# Side-chain choices in a minibinder against a putative cytoplasmic protein

The target is a putative cytoplasmic protein from Gammaproteobacteria.

Target sequence: MSIQLKRIYDPVADNDGRRVLVDGMWPRGVKKADAALDDWYKSVAPSSDLRRWFGHDRDRWKKFCDCYRAELDASDNDDLVALREIVADQDVTLLFAARDTECNHAVVLKSWLEGAHERSAAHR

Starting minibinder sequence: SQREKILLVMHLLAELFSDQRLEELYNQLYAAEEAEEFKRIWREMKRILREKYGIEVKLKEPQ

In silico complex, binder last:
Amino acid sequence: MSIQLKRIYDPVADNDGRRVLVDGMWPRGVKKADAALDDWYKSVAPSSDLRRWFGHDRDRWKKFCDCYRAELDASDNDDLVALREIVADQDVTLLFAARDTECNHAVVLKSWLEGAHERSAAHR
Amino acid sequence: SQREKILLVMHLLAELFSDQRLEELYNQLYAAEEAEEFKRIWREMKRILREKYGIEVKLKEPQ
């Protein structure tokens, strides 16, 4: 099983597997019929306060990663539980709208999902 | 279309203020399939924008 990252504006590909939107707001200019979305897990996104503070400022990237991981670690929401189950079972593409493909929350979420499996197996 | 204009403006304003309630309402606004549901949600967003942020949205309602 693999986790891929892709902008929601990029073309759908056969090897995308399960296509999951992980933004908190529906992306501008995307028609639902064109999105080919399997799931929208909006509750896995960073809090509104954290997103406002970050403002896509790369100087804040490292602190953003730490804060978002802390939010994910503390979270029990149904979307996050479902996402963890899906990535354990099949290939997933996490879709996001951010223009910066290197410094966005989906990058952190992918890493967290991969590490959460290892932490769970190690009992902490 | 008028619906698309409203959705664009509401997206930008919800994002600008990073207001959790406006973001939730925007997602409901996007998902609304019936005109009366869309209008009701949009009126609530306009109320919040006016009362909390002092903004009057001047766009026409969709038909």

All structures and binding outcomes here are computed predictions, and none has been measured in an experiment.

## 1. Glutamine in place of Glu23

The starting design is the current lead. Its Glu23, in helix 2, rests against target Met25, hydrogen-bonds to Ser48 and forms a salt bridge with Arg51. Incorporating glutamine is predicted to reduce affinity.

No reliable bound structure emerges. Glutamine keeps the size but drops the charge, which suggests that the salt bridge matters.

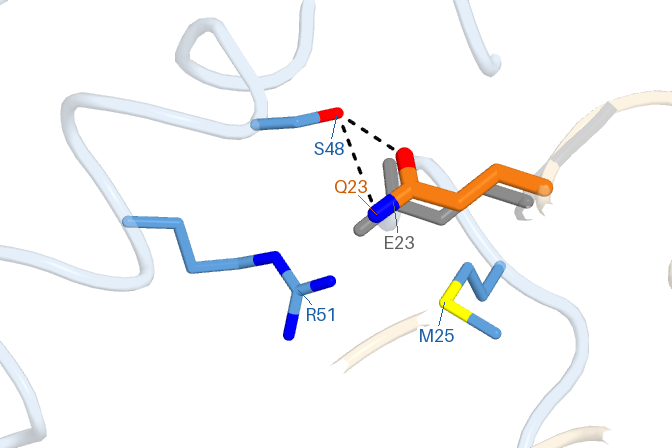
Glutamine (orange) in place of binder Glu23 (gray), with target Met25, Ser48 and Arg51 (blue). Dashes in these pictures mark polar contacts in a single prediction; the text follows the consensus of the predictions, so the two can differ.

## 2. Aspartate in place of Ser18

Ser18, in a binder loop, lies against target Arg52 and hydrogen-bonds to it through its own backbone. The predicted interface with aspartate is worse than that of the current lead.

The binding mode is uncertain. An acid beside arginine looks attractive, but this loop may need a smaller residue.

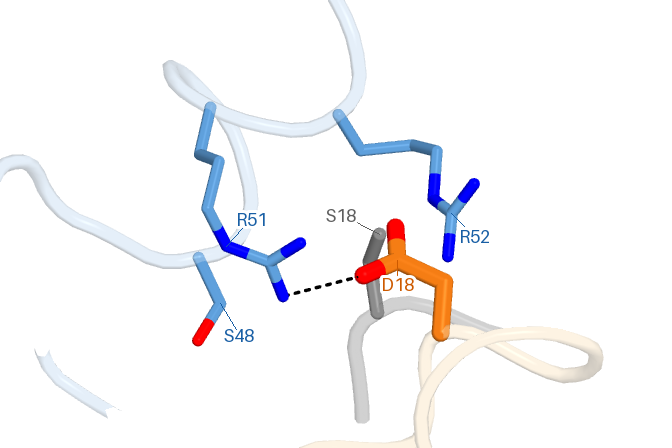
Aspartate in place of binder Ser18, with target Ser48, Arg51 and Arg52.

## 3. Glutamate in place of Asn27

Binder Asn27, in helix 2, hydrogen-bonds to the backbone of target Gly24 and Trp26 and touches Trp40. With glutamate, predicted affinity for the target worsens sharply.

The binder cannot be placed with confidence. Glutamate is longer and lacks asparagine's hydrogen-bond donor, so it probably mismatches that backbone.

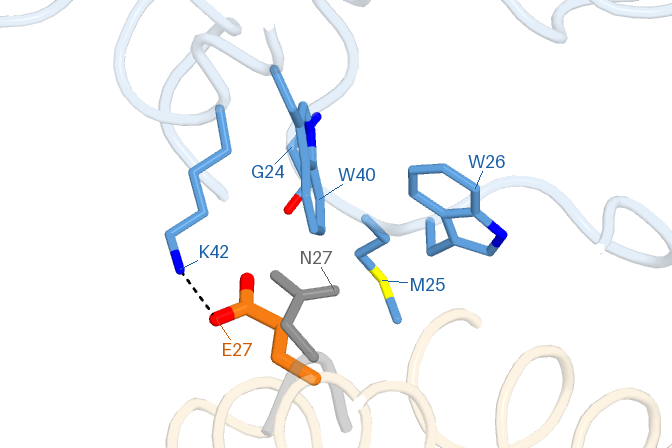
Glutamate in place of binder Asn27, with target Gly24, Trp26 and Trp40.

## 4. Asparagine in place of Ser18

This design puts a neutral amide where the binder's serine meets target Arg52. When it is modeled, the complex is destabilized.

No dependable structure results. Since aspartate and asparagine both lose, size or loop geometry is a likelier cause than charge.

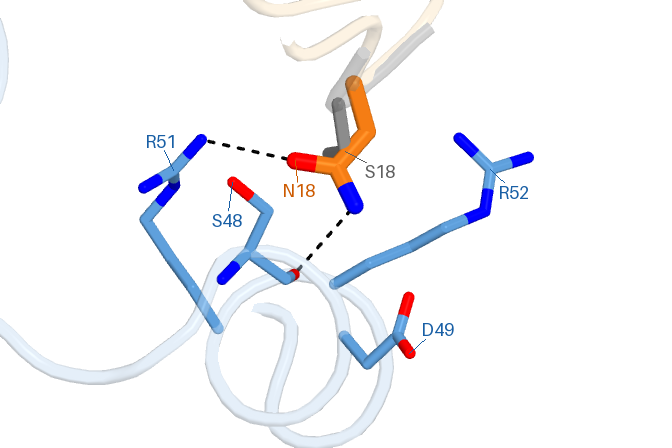
Asparagine in place of binder Ser18, with target Ser48, Asp49, Arg51 and Arg52.

## 5. Isoleucine in place of Asn27

A branched hydrocarbon replaces the binder amide that bonds to target Gly24 and Trp26. The mutation seems to hurt predicted binding badly.

The new contacts are uncertain. Isoleucine's side chain cannot hydrogen-bond, and a greasy surface near target Trp40 is apparently no substitute.

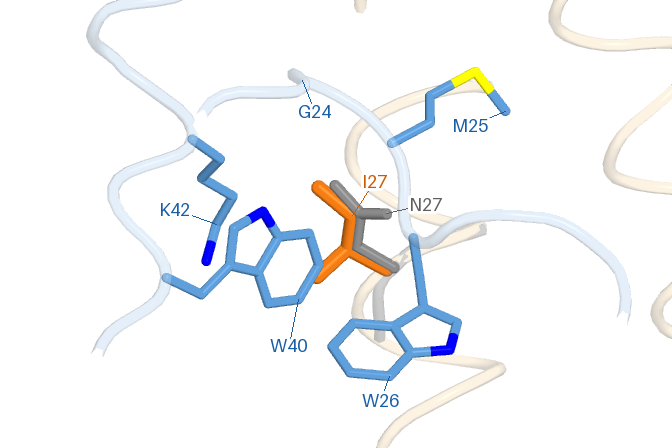
Isoleucine in place of binder Asn27, overlaid on the current lead's pose, with target Gly24, Trp26 and Trp40.

## 6. Valine in place of His11, aspartate in place of Phe17

In binder helix 1, His11 touches target Met25 and Arg28 and hydrogen-bonds to the Trp26 backbone. The backbone of binder Phe17 bonds to target Arg52. The prediction for this pair is a large impairment.

No trustworthy arrangement is found. Both mutations remove a ring, and either could be responsible.

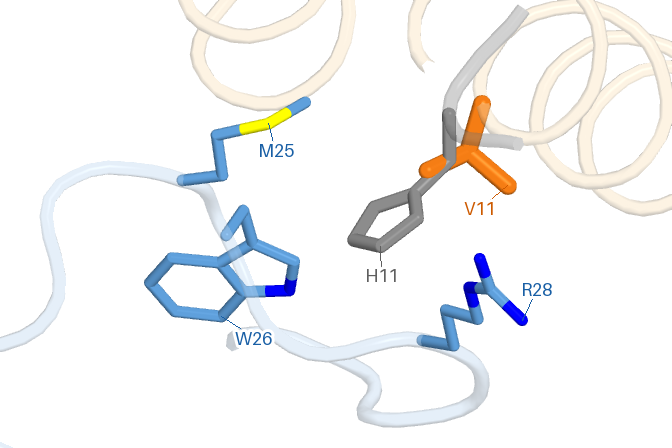
Valine in place of binder His11, with target Met25, Trp26 and Arg28.

## 7. Aspartate in place of Glu15, arginine in place of Glu23

Binder Glu15, in helix 1, only grazes target Met25, while binder Glu23 pairs with target Arg51. Incorporating both mutations is expected to reduce affinity greatly.

The complex is poorly defined. Repulsion between the new arginine and Arg51 would agree with design 1, although the aspartate may contribute.

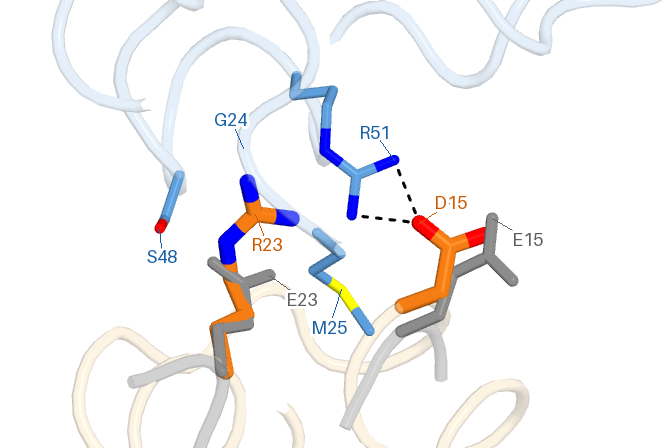
Arginine in place of binder Glu23 and aspartate in place of Glu15, with target Met25, Ser48 and Arg51.

## 8. Tyrosine in place of His11, histidine in place of Tyr30

Binder His11 contacts target Met25, Trp26 and Arg28. Binder Tyr30, in helix 2, leans on target Trp26 and hydrogen-bonds to it and to the backbone of Val30 and Lys32. The predicted interface is better than that of the current lead, so both mutations carry forward.

Tyr11 still touches Met25 and Arg28, and His30 keeps both interactions with Trp26. Both positions lose their bonds to the target backbone, and binder Leu12 loosens from target Arg28. These contacts do not explain the gain.

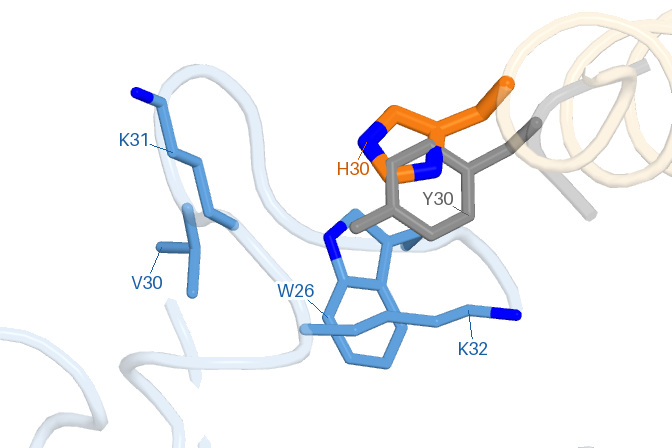
Histidine in place of binder Tyr30, with target Trp26, Val30, Lys31 and Lys32.

## 9. Alanine in place of Leu8, glutamate in place of Tyr11

In binder helix 1, Leu8 brushes target Arg28, and Tyr11 covers target Met25 and Arg28. Predicted affinity for the target falls steeply.

No convincing pose remains. As in design 6, losing the ring at position 11 may cost packing, but neither design isolates that change.

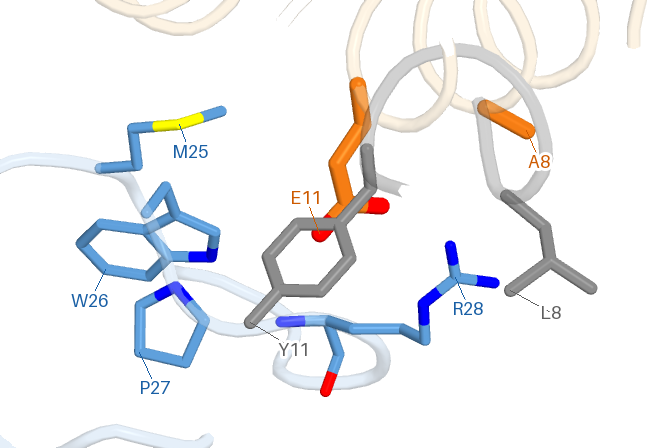
Glutamate in place of binder Tyr11 and alanine in place of Leu8, with target Met25 and Arg28.

## 10. Threonine in place of Ala14, methionine in place of Ser18

Binder Ala14, in helix 1, sits against target Met25, and binder Ser18 against target Arg52. When these mutations are modeled, the complex is less stable.

Thr14 still touches Met25, while Met18 keeps the Arg52 contacts and also reaches target Arg51. Nothing in these contacts accounts for the loss, though either larger residue might crowd its site.

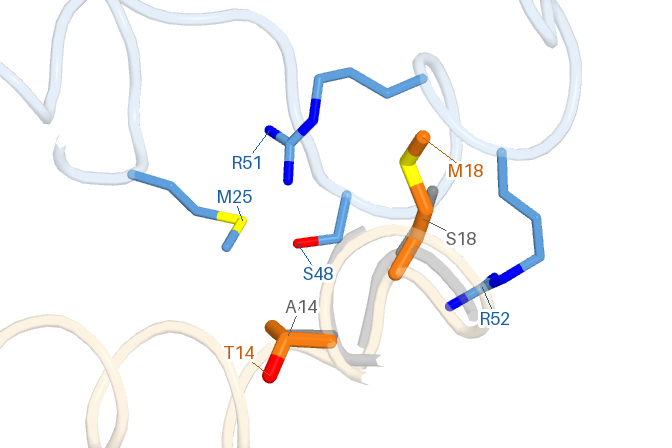
Methionine in place of binder Ser18 and threonine in place of Ala14, with target Met25, Arg51 and Arg52.

## 11. Leucine in place of Gln20, tyrosine in place of His30

In binder helix 2, Gln20 hardly reaches target Ser48, while His30 touches and hydrogen-bonds to target Trp26. The pair seems to hurt predicted binding.

Leu20 stays peripheral, and Tyr30 meets Trp26 without a hydrogen bond here. Together with design 8, this hints that histidine suits position 30 better, but the leucine could share the blame.

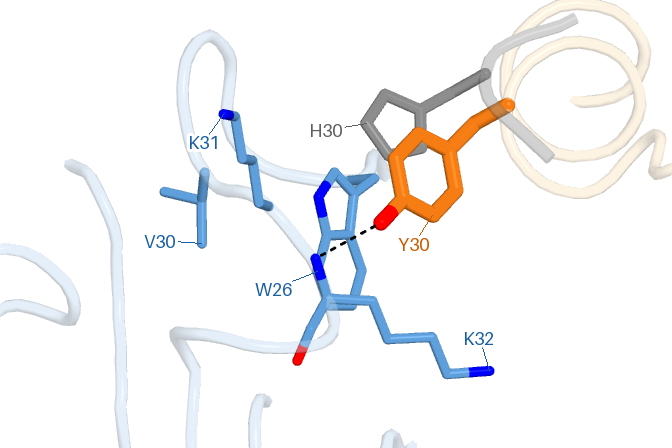
Tyrosine in place of binder His30, with target Trp26, Val30, Lys31 and Lys32.

## 12. Tyrosine in place of Glu15, glutamate in place of Gln20

Binder Glu15 and Gln20 make only glancing contact with target Met25 and Ser48, respectively. The prediction for this pair is an improvement, and the design becomes the current lead.

Tyr15 lies against target Met25 and Arg51, hydrogen-bonds to His56, and bonds to Arg51 through its backbone. Binder Ser18 gains a hydrogen bond to Arg51 and binder His30 one to the target Val30 backbone, while binder Phe17 loses its bond to target Arg52. Glu20 remains marginal, though its charge may complement the target's arginines. Neither mutation can be credited alone.

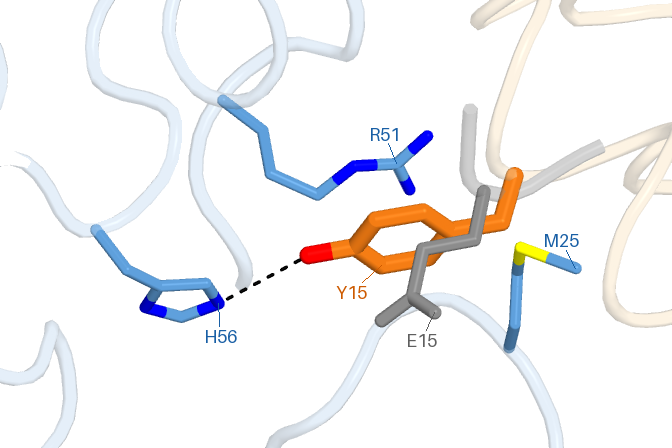
Tyrosine in place of binder Glu15, with target Met25, Arg51 and His56.

## 13. Phenylalanine in place of Asn27

Binder Asn27 holds the target backbone at Gly24 and Trp26, beside Trp40. Incorporating phenylalanine is predicted to reduce affinity severely.

The binder finds no clear placement. Acidic, branched and aromatic replacements all lose heavily, suggesting that this site needs a short amide.

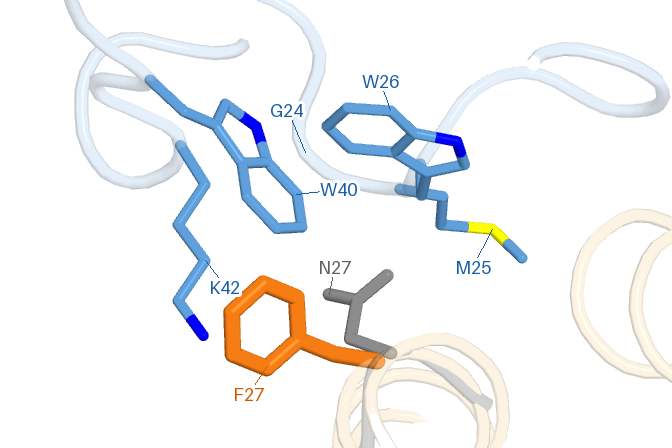
Phenylalanine in place of binder Asn27, overlaid on the current lead's pose, with target Gly24, Trp26 and Trp40.

## 14. Aspartate in place of Leu12

Binder Leu12, in helix 1, now only skims target Arg28. The predicted interface with aspartate is far better than that of the current lead, and this design takes over.

Asp12 forms a salt bridge with Arg28. Binder Tyr11 also gains contact with target Pro27, and binder Phe17 recovers its backbone bond to target Arg52. This lone mutation probably works by giving the arginine a charged partner, which leucine cannot be.

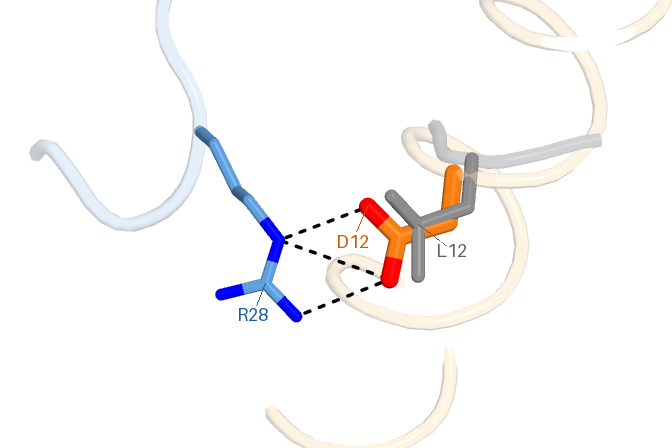
Aspartate in place of binder Leu12, with target Arg28.

## 15. Histidine in place of Tyr11, lysine in place of Arg50

Binder Tyr11 rests on target Met25, Pro27 and Arg28, while binder Arg50, in helix 3, has no lasting contact with the target. Predicted affinity is roughly maintained, and the current lead stays.

His11 keeps Met25 and Arg28 but not Pro27. Binder Asp12 adds packing against Arg28, and binder Phe17 loses its bond to target Arg52. These shifts appear minor or offsetting.

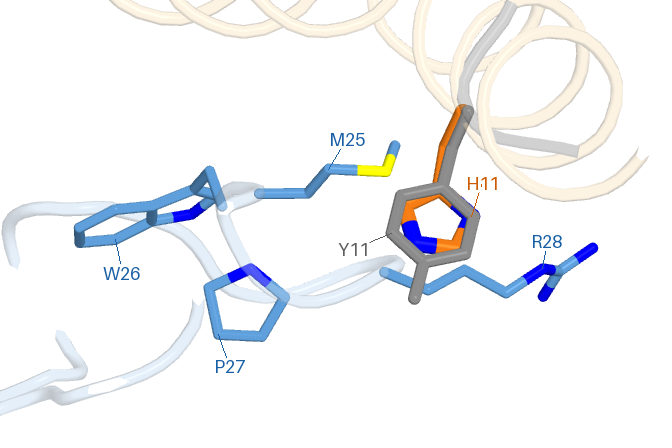
Histidine in place of binder Tyr11, with target Met25, Trp26, Pro27 and Arg28.

## 16. Histidine in place of Tyr11 alone

Only the binder ring against target Met25, Pro27 and Arg28 changes. When this is modeled, the stability of the complex is essentially unaffected, and Tyr11 is retained.

Again the Pro27 contact goes and binder Asp12 settles against Arg28. Either ring seems adequate, which points indirectly to binder His30 as the useful mutation in design 8.

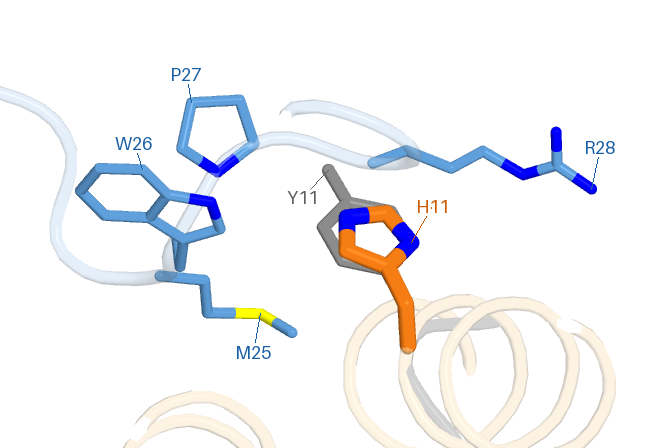
Histidine in place of binder Tyr11, with target Met25, Trp26, Pro27 and Arg28.

## 17. Glutamate in place of Tyr15

Binder Tyr15 touches target Met25 and Arg51 and hydrogen-bonds to His56. The mutation seems not to matter for predicted binding, so the current lead stands.

Glu15 scarcely reaches Met25, but binder Ala14 gains contact there and may compensate. The tyrosine's contacts thus look dispensable in this background, and binder Glu20 may have contributed to the gain in design 12.

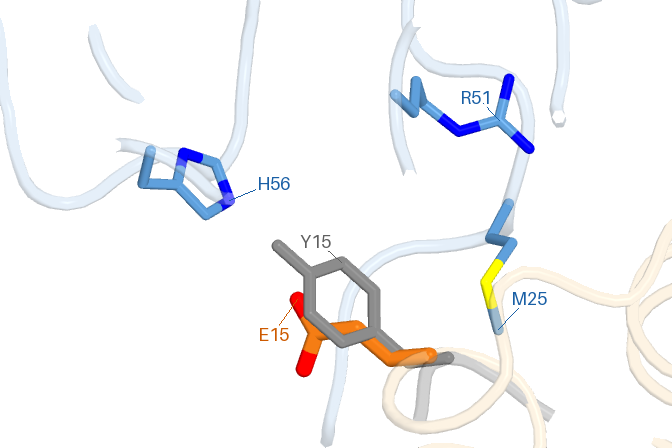
Glutamate in place of binder Tyr15, with target Met25, Arg51 and His56.

## What the target wants from a binder

Design 14 is the best overall, with a confidently modeled interface and far better predicted binding than the start. It carries the new residues Tyr11, Asp12, Tyr15, Glu20 and His30.

Final sequence: SQREKILLVMYDLAYLFSDERLEELYNQLHAAEEAEEFKRIWREMKRILREKYGIEVKLKEPQ

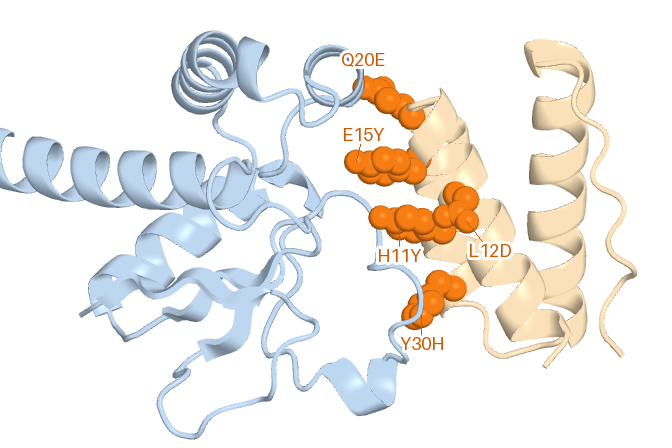
The whole final complex, with the target pale blue, the binder pale orange and side chains that differ from the start as orange spheres.

The predictions favor acids facing the target's arginines, with binder Asp12 at Arg28 and binder Glu23 at Arg51. They also favor the short amide of binder Asn27 against the target backbone, and a small serine at binder position 18 beside target Arg52. Less directly, they support a ring at position 11, either tyrosine or histidine, and histidine at position 30 against target Trp26. Position 15 accepts tyrosine or glutamate.

In the modeled complex, binder Tyr26 also lies against target Met25 and Trp26, and binder Glu4 pairs with target Lys31, but neither position is varied.

The predictions argue against neutralizing or reversing the charge at binder position 23, enlarging Ser18 or replacing Asn27. Removing the ring at position 11 also looks unfavorable, although that evidence comes only from paired mutations.